Q: What is the target, and where does the binder sit?

A: It is an F-box domain-containing protein from Lichtheimia ramosa, possibly just one domain. The binder, a nanobody, sits on a mostly helical surface of mixed polar and hydrophobic residues. All structures and binding changes here are computed, not measured.

Q: The target sequence is: MTWVALEELLETLESASAKGHHDQVLVDSTAACIQLTQLYVRFLDLRAKTLAIRGQFDRALDDTATMQQLAPTSALSYLREGYIHDMRGLRREAIRVYDQGLNQVSTEDPAYQLVVKAKSSSEEALNYRLDFMSRLPPDILSNIVPRFVGDAAISSAKVYPYLDVSRTWHRVIPTMTSLHFYFGSTTDFGSRT

The starting nanobody is: DVQLVESGGGLVQPGGSLRLSCAYSGSLFRLAGADWYRQAPGKERELVAGIDNFPNPGADSTNYADSVKGRFTISRDSAKNTVYLQMNSLKPEDTAVYYCNAIFGYFATFAGYWGQGTQVTVSS

The two are predicted to dock like this:
């Protein structure tokens, strides 16, 4: 639809309104709002993609949040946000967003399968990383893990991402004597099955 | 509207090769992903291979059924609007009608399309 075509539509509806055709104006203007919202969401997707390519992730995620508010049942925002998290290697965050999409997008929507496949891809990437680490000898893990979390006292929120990396890491980190834990308010991380 | 046309099927001996093509038309739509399915006589339709082009068209993601891994390769050529299935080391159990299924984006919505199928027969 061109900008000229949009102006012509508005003039047509103004004329119909002037003639008292209010039901026609409501139907046609409602349909136009739906179409324009879908177009706006598509432009937001392109902008979010471009911002992410340029490393401006916070601005990209602001756009995906807007897409989600405007079109919560469209797969587009969930696929875009999940991909942004995947680009950053944040596989658990990507999976969480894809799960939101699976709850909101109709199973009859062809894009439902795109979200399923995207989630599976992120799960495989996460499992490959965790499997690699599970093959490391425990003494190698003991040398690696302290360098990731440091030797100072650590809040549980700083450690939980590392504890969720693999079942091996979750078992090993609490037993290492070089780490100190203090507990305050913790961010809930979803458990994985 | 989008139209999908499969081609490249035929009769081949065990161990042989075939290349299936799924050509699509429709300049207003963007390919988001495509799958190849097959259906043998008396069996349910099953997924063979898939290629996903969304959300980043420059980083295609592929997947395969266990029965075809290492023998089949899915690919695409965006300049020709075509998805390919290269089938090597063909076996009699690969005999089926092969269908292309593709998902296209239009604004914030998506639509799926099926081709009519192409016969592949692997026989000694």
């Amino acid at each position: 639809m061109t900008w000229v075509a949009l102006e012509e539509l508005l003039e047509t509806l103004e004329s119909a309104s002037a003639k008292g055709h209010h039901d026609q104006v409501l139907v046609d203007s409602t349909a136009a709002c739906i179409q324009l919202t879908q177009l706006y969401v598509r432009f937001l997707d392109l902008r979010a993609k471009t911002l992410a390519i340029r490393g401006q992730f916070d601005r990209a995620l602001d756009d995906t949040a807007t897409m989600q508010q405007l079109a919560p049942t469209s797969a587009l925002s969930y696929l875009r946000e999940g991909y942004i998290h995947d680009m950053r290697g944040l596989r658990r965050e990507a999976i969480r967003v894809y799960d939101q999409g699976l709850n909101q997008v109709s199973t009859e929507d062809p894009a439902y399968q795109l979200v399923v496949k995207a989630k599976s891809s992120s799960e495989e990437a996460l499992n490959y990383r965790l499997d690699f680490m599970s093959r490391l000898p425990p003494d190698i893990l003991s040398n690696i893990v302290p360098r990731f979390v440091g030797d100072a006292a650590i809040s549980s929120a700083k450690v939980y991402p590392y504890l969720d990396v693999s079942r091996t890491w979750h078992r090993v980190i609490p037993t290492m004597t070089s780490l100190h834990f203090y507990f305050g308010s913790t961010t809930d991380f979803g458990s994985r099955t | 509207d989008v139209q999908l046309v499969e081609s490249g099927g035929g009769l081949v001996q065990p161990g042989g090769s075939l290349r299936l093509s799924c050509a699509y038309s429709g300049s207003l739509f963007r390919l988001a992903g495509a799958d190849w399915y097959r259906q043998a006589p008396g069996k349910e339709r099953e997924l063979v291979a898939g290629i996903d082009n969304f959300p980043n068209p420059g980083a295609d993601s592929t997947n395969y059924a266990d029965s075809v891994k290492g023998r089949f390769t899915i690919s695409r050529d965006s300049a020709k609007n075509t998805v390919y299935l290269q089938m090597n080391s063909l076996k009699p159990e690969d005999t089926a009608v092969y269908y292309c299924n593709a998902i296209f984006g239009y604004f914030a919505t998506f639509a799926g399309y099926w081709g009519q199928g192409t016969q592949v027969t692997v026989s000694s």

Numbering runs sequentially along each chain, without an antibody scheme. Each variant is compared with the baseline, the best design so far. Does I103V in CDR3 improve binding?

A: No; predicted binding is about the same, so the baseline stays. Ile103 rests against the target's Pro110 and Leu114. Valine, one carbon shorter, keeps only Pro110, suggesting that reaching Leu114 from here is dispensable.

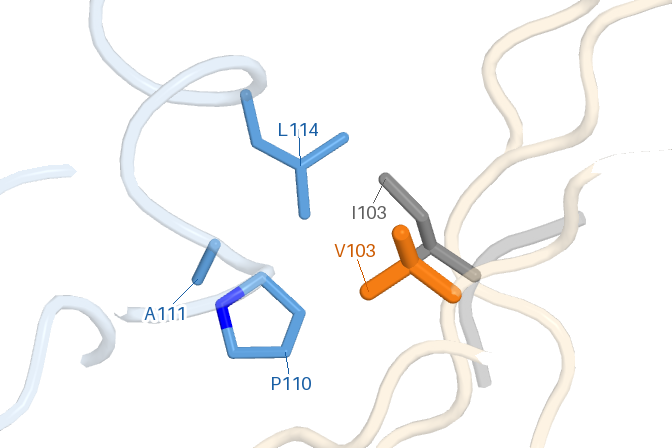
I103V beside target Pro110, Ala111 and Leu114, with the old side chain gray, the new one orange and target residues blue. In every panel, a dashed line is a polar contact in that particular model; the description keeps to bonds found in a majority of the models.

Q: What does D52N/A108T/G112M do to binding?

A: It reduces predicted binding and leaves no reliable pose. In the baseline, CDR2's Asp52 forms a salt bridge with target Lys117, which neutral asparagine cannot. In CDR3, Ala108 nestles against target Gln38 and Val41, its backbone hydrogen-bonded to Ser74, while Gly112 grazes target Pro110. Lost charge or added bulk could be responsible.

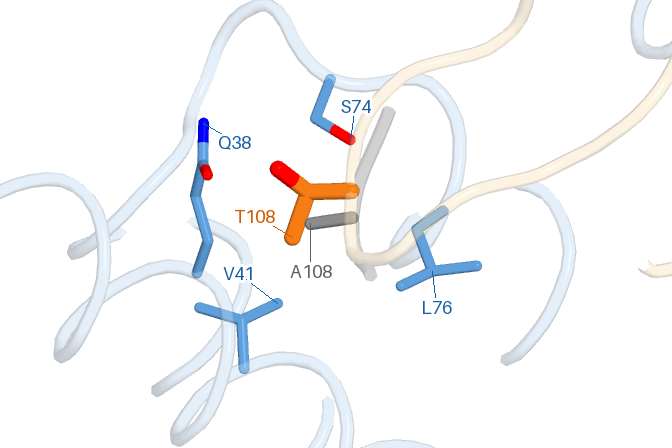
A108T with target Gln38, Val41, Ser74 and Leu76.

Q: If A108W were the only difference from the baseline, would binding stay the same?

A: No, it is predicted to fall sharply, with no dependable pose. Tryptophan's large ring probably cannot fit where alanine's methyl meets target Gln38 and Val41, and may pull the backbone away from Ser74.

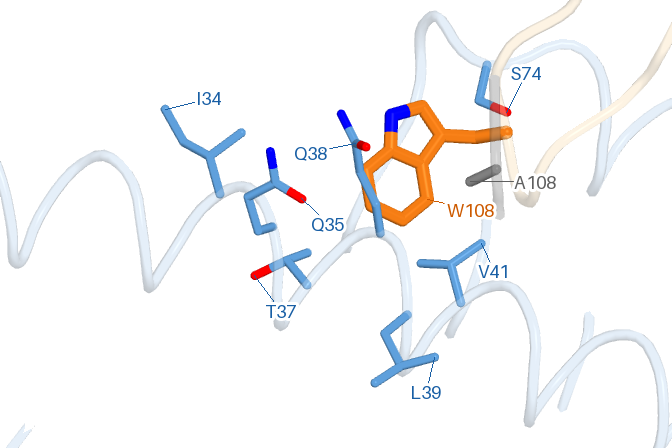
A108W laid onto the baseline pose, near target Gln38, Val41 and Ser74.

Q: Which way does binding move with P57S/F110M?

A: Steeply downward in the prediction, and the pose is uncertain. CDR2's Pro57 only brushes target Lys49, but CDR3's Phe110 lies against the target's Leu76, Ala111 and Leu114. Flexible methionine may fill that hydrophobic patch less well than a flat ring, though losing proline could also loosen CDR2.

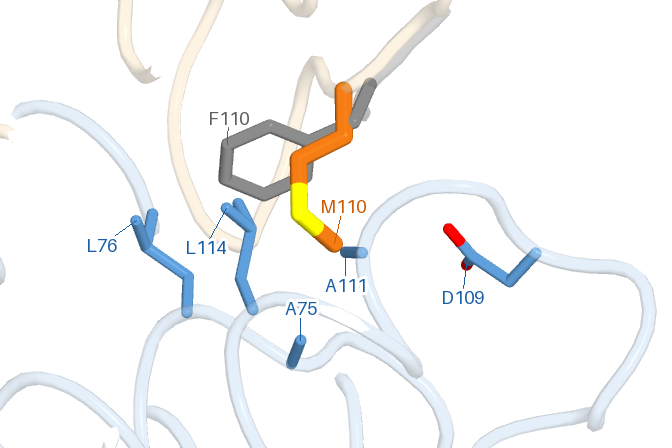
F110M laid onto the baseline pose, near target Leu76, Ala111 and Leu114.

Q: Does P55A/I103Y improve, impair or maintain binding?

A: It likely impairs it greatly; no convincing pose emerges. CDR2's Pro55 sits against target Tyr83, with a backbone hydrogen bond to Arg80. Alanine may relax that backbone, while tyrosine at 103 may crowd target Pro110 and Leu114. The two effects cannot be separated.

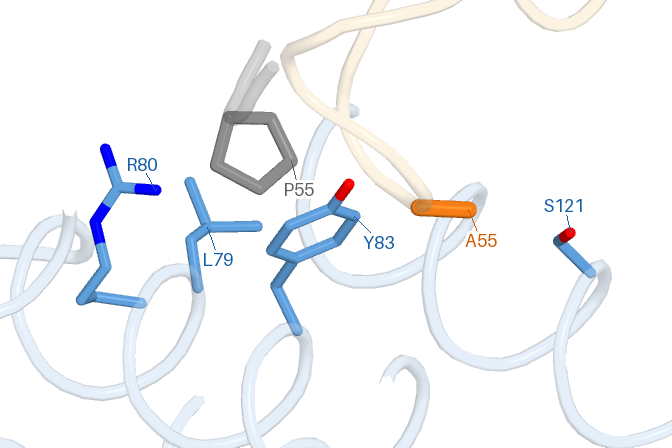
P55A laid onto the baseline pose, near target Leu79, Arg80 and Tyr83.

Q: Is D35I/F107T/F110I an improvement?

A: No, a large predicted regression, without a trustworthy pose. It removes the salt bridge from CDR1's Asp35 to target Lys117, along with two CDR3 rings: Phe107, which lies on target Gln38 and Leu39, and Phe110. Any of these losses could matter.

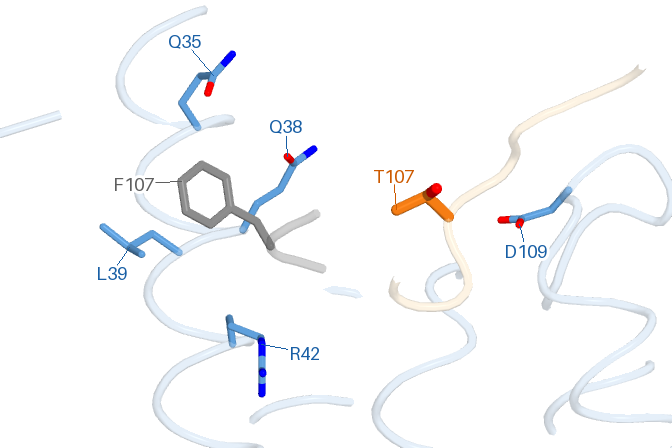
F107T laid onto the baseline pose, near target Gln35, Gln38, Leu39 and Arg42.

Q: What is the consequence of D35Y?

A: Greatly reduced predicted binding, with no settled pose. Tyrosine cannot supply Asp35's negative charge to target Lys117 and is much larger, so either the lost salt bridge or crowding may explain it.

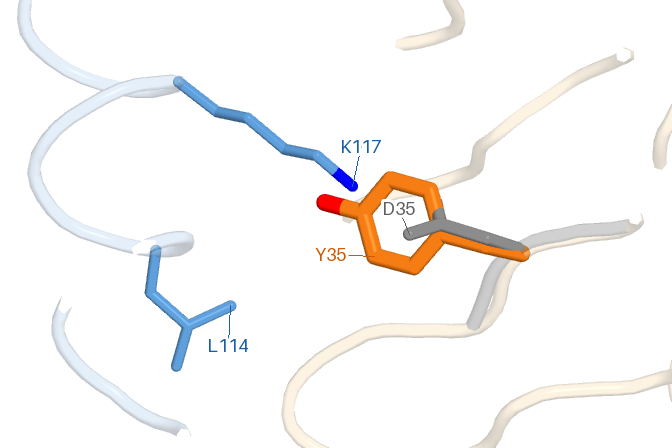
D35Y laid onto the baseline pose, near target Leu114 and Lys117.

Q: With only F107L changed, would binding stay the same?

A: No, it is predicted to increase, and this becomes the baseline. Leucine touches the same target residues as phenylalanine, Gln38 and Leu39, so the contacts alone do not explain the gain. A smaller hydrophobic side chain may simply sit more comfortably against that helix.

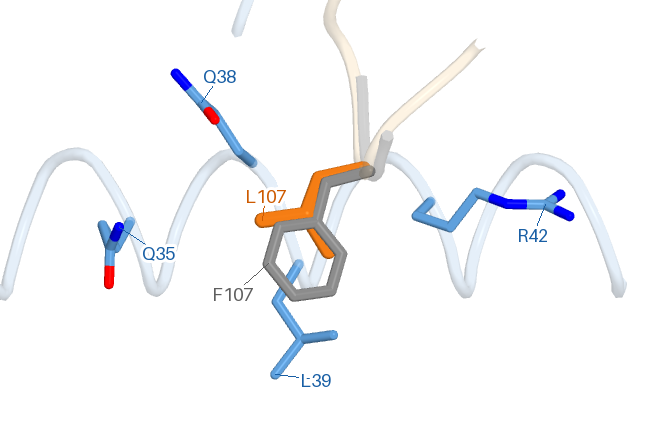
F107L with target Gln35, Gln38, Leu39 and Arg42.

Q: Where does binding go with F54M/A108N?

A: Far downward, as modelled, with no reliable pose. CDR2's Phe54 covers target Leu76 and Leu79, and methionine may cover them less well. Asparagine also brings a larger, polar group to Ala108's place beside target Val41. Either could contribute.

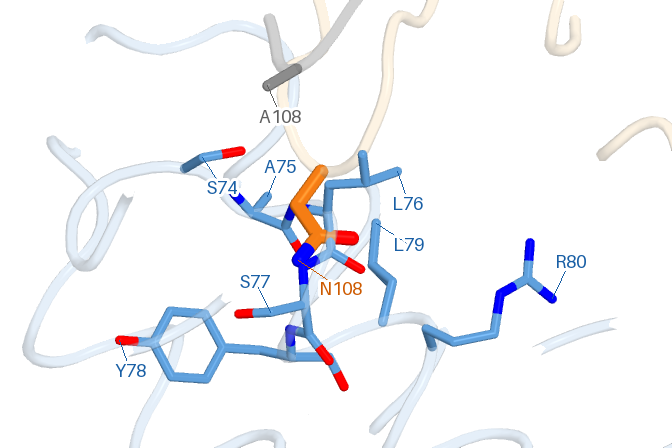
A108N laid onto the baseline pose, near target Ser74, Ala75 and Leu76.

Q: How would you estimate the effect of I103L/L107Y/A108S?

A: It likely impairs binding severely, and the pose is unresolved. These CDR3 swaps change the branching against target Pro110 and Leu114, restore a ring beside Gln38 and Leu39, and add a hydroxyl near Val41. Tyrosine at 107 is a plausible suspect, since leucine outperforms phenylalanine there, but no swap is isolated.

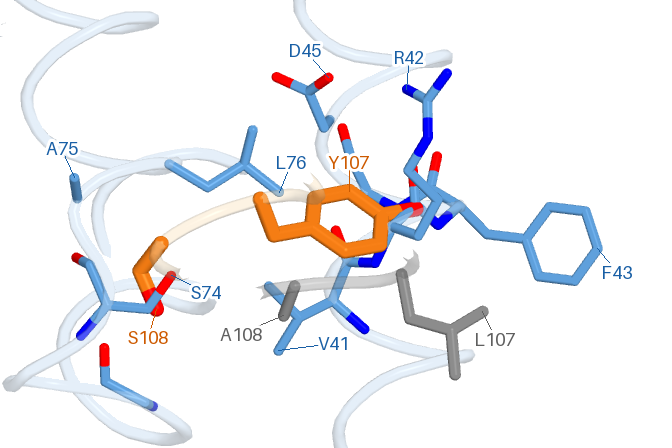
A108S and L107Y laid onto the baseline pose, near target Val41, Arg42, Asp45 and Ser74.

Q: Does L107F/A111S represent an improvement?

A: No, a large predicted regression, and the pose shifts. Phe107 still meets target Gln38 and Leu39, and the binder's Ser111, like the alanine before it, only skims target Pro110. Undoing the leucine swap probably costs something, but these contacts do not account for so large a drop.

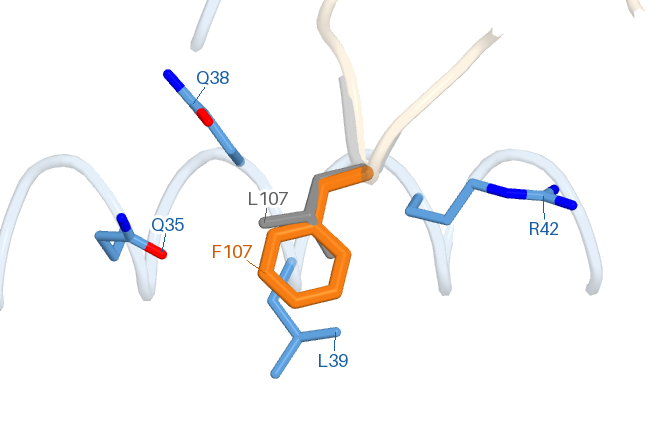
L107F with target Gln35, Gln38, Leu39 and Arg42.

Q: What does F110I do by itself?

A: It greatly reduces predicted binding and leaves no credible pose. Isoleucine is hydrophobic too, so the patch formed by target Leu76, Ala111 and Leu114 seems to need the reach and shape of phenylalanine's ring.

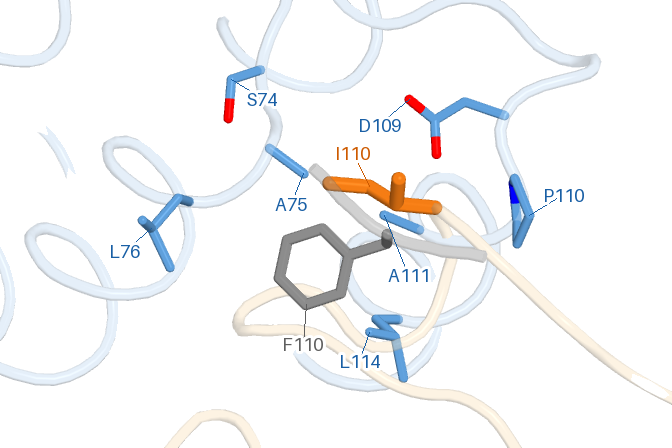
F110I laid onto the baseline pose, near target Leu76, Ala111 and Leu114.

Q: If N56D/G105L were the only difference, would binding hold steady?

A: No, it is predicted to rise, and both swaps carry forward. In CDR2, Asp56 keeps asparagine's hydrogen bond and packing with target Tyr83. In CDR3, Gly105 has no lasting contact, whereas leucine reaches target Arg42 and Leu76.

Elsewhere, Leu107's backbone gains a hydrogen bond to target Arg42, Thr109 gains one to Gln38, and Phe110 reaches Leu79. The binder's Arg30 stops pressing on Arg42, perhaps easing repulsion between like charges. Leu105 may be filling a gap and seating the loop, though its share is not isolated.

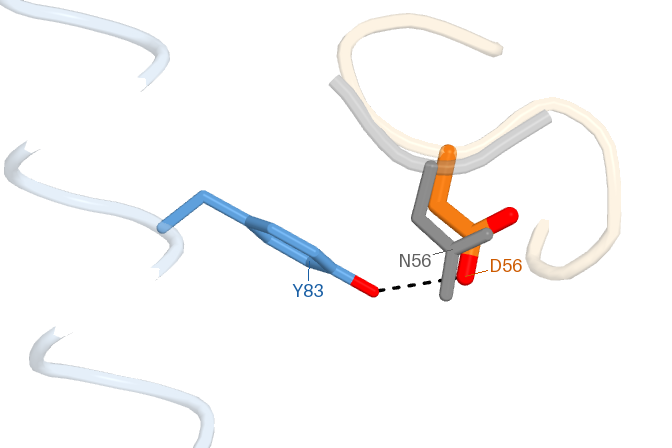
N56D beside target Tyr83.

Q: Which direction does binding take with G58D/A111S/G112S?

A: Upward in the prediction, making this the baseline. CDR2's position 58 has no steady contact before or after, and the binder's Ser111 still just skims target Pro110. Ser112 rests against that proline, which glycine only grazes. This packing may help, as may the stiffening from replacing two glycines, but no single swap can take the credit.

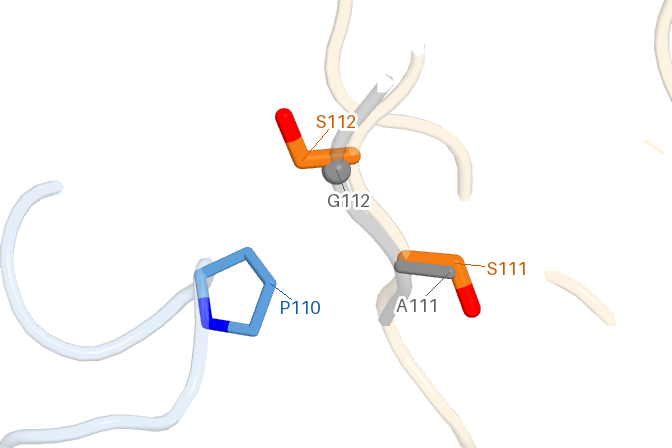
G112S and A111S beside target Pro110.

Q: Does F54L/I103Y/A108Q improve, impair or maintain binding?

A: It likely impairs it greatly, so the baseline stays. Leu54 keeps target Leu79 but loses Leu76, and Tyr103 keeps Leu114 but loses Pro110. Gln108 retains alanine's contacts, yet the neighbouring hydrogen bonds from Leu107 to target Arg42 and Thr109 to Gln38 disappear. Thinner packing and a disturbed CDR3 may both contribute.

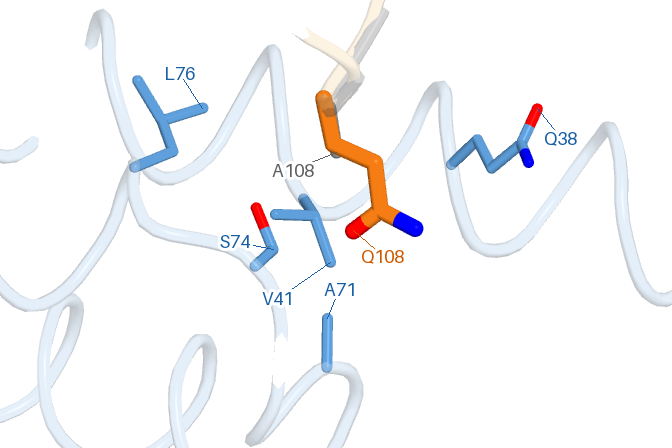
A108Q with target Gln38, Val41, Ala71, Ser74 and Leu76.

Q: Which design is best overall?

A: The one carrying N56D/G58D/G105L/F107L/A111S/G112S. It is predicted to bind far better than the start, with a confidently modelled interface.

Its sequence is: DVQLVESGGGLVQPGGSLRLSCAYSGSLFRLAGADWYRQAPGKERELVAGIDNFPDPDADSTNYADSVKGRFTISRDSAKNTVYLQMNSLKPEDTAVYYCNAIFLYLATFSSYWGQGTQVTVSS

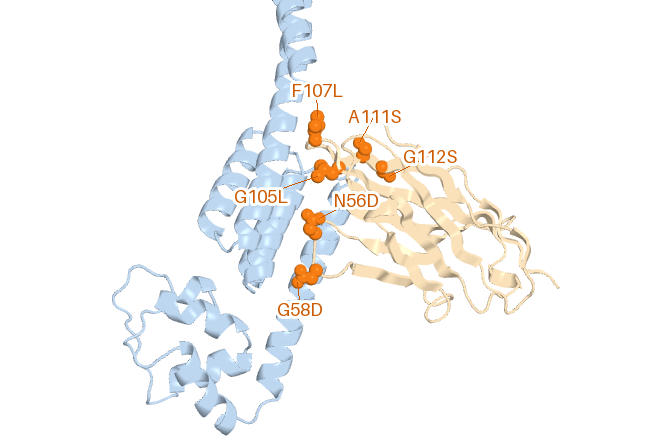
The final complex, with the target pale blue, the binder pale orange and side chains that differ from the start as orange spheres.

Q: What does this target want from a binder?

A: The predictions favor hydrophobic cover around target Leu76 and Leu79, supplied by the binder's Phe54, Phe110 and Leu105, with Phe110 extending to target Ala111 and Leu114. Along target Gln38 to Arg42, they favor leucine at 107, alanine at 108 and a hydrogen-bonding Thr109. Target Pro110 suits modest side chains: isoleucine or valine at 103, and serine at 112.

They also favor keeping Pro55 against target Arg80 and Tyr83, and negative charge near target Lys117. Asp52 makes that salt bridge in the final design; Asp35 makes one at the start, and both variants replacing it fare much worse.

The clearest swaps to avoid, each tested alone, are tryptophan at 108, isoleucine at 110 and tyrosine at 35. Rings at 103 or 107 and other replacements of Phe54 or Ala108 also look unfavorable, though that evidence comes mostly from combined swaps.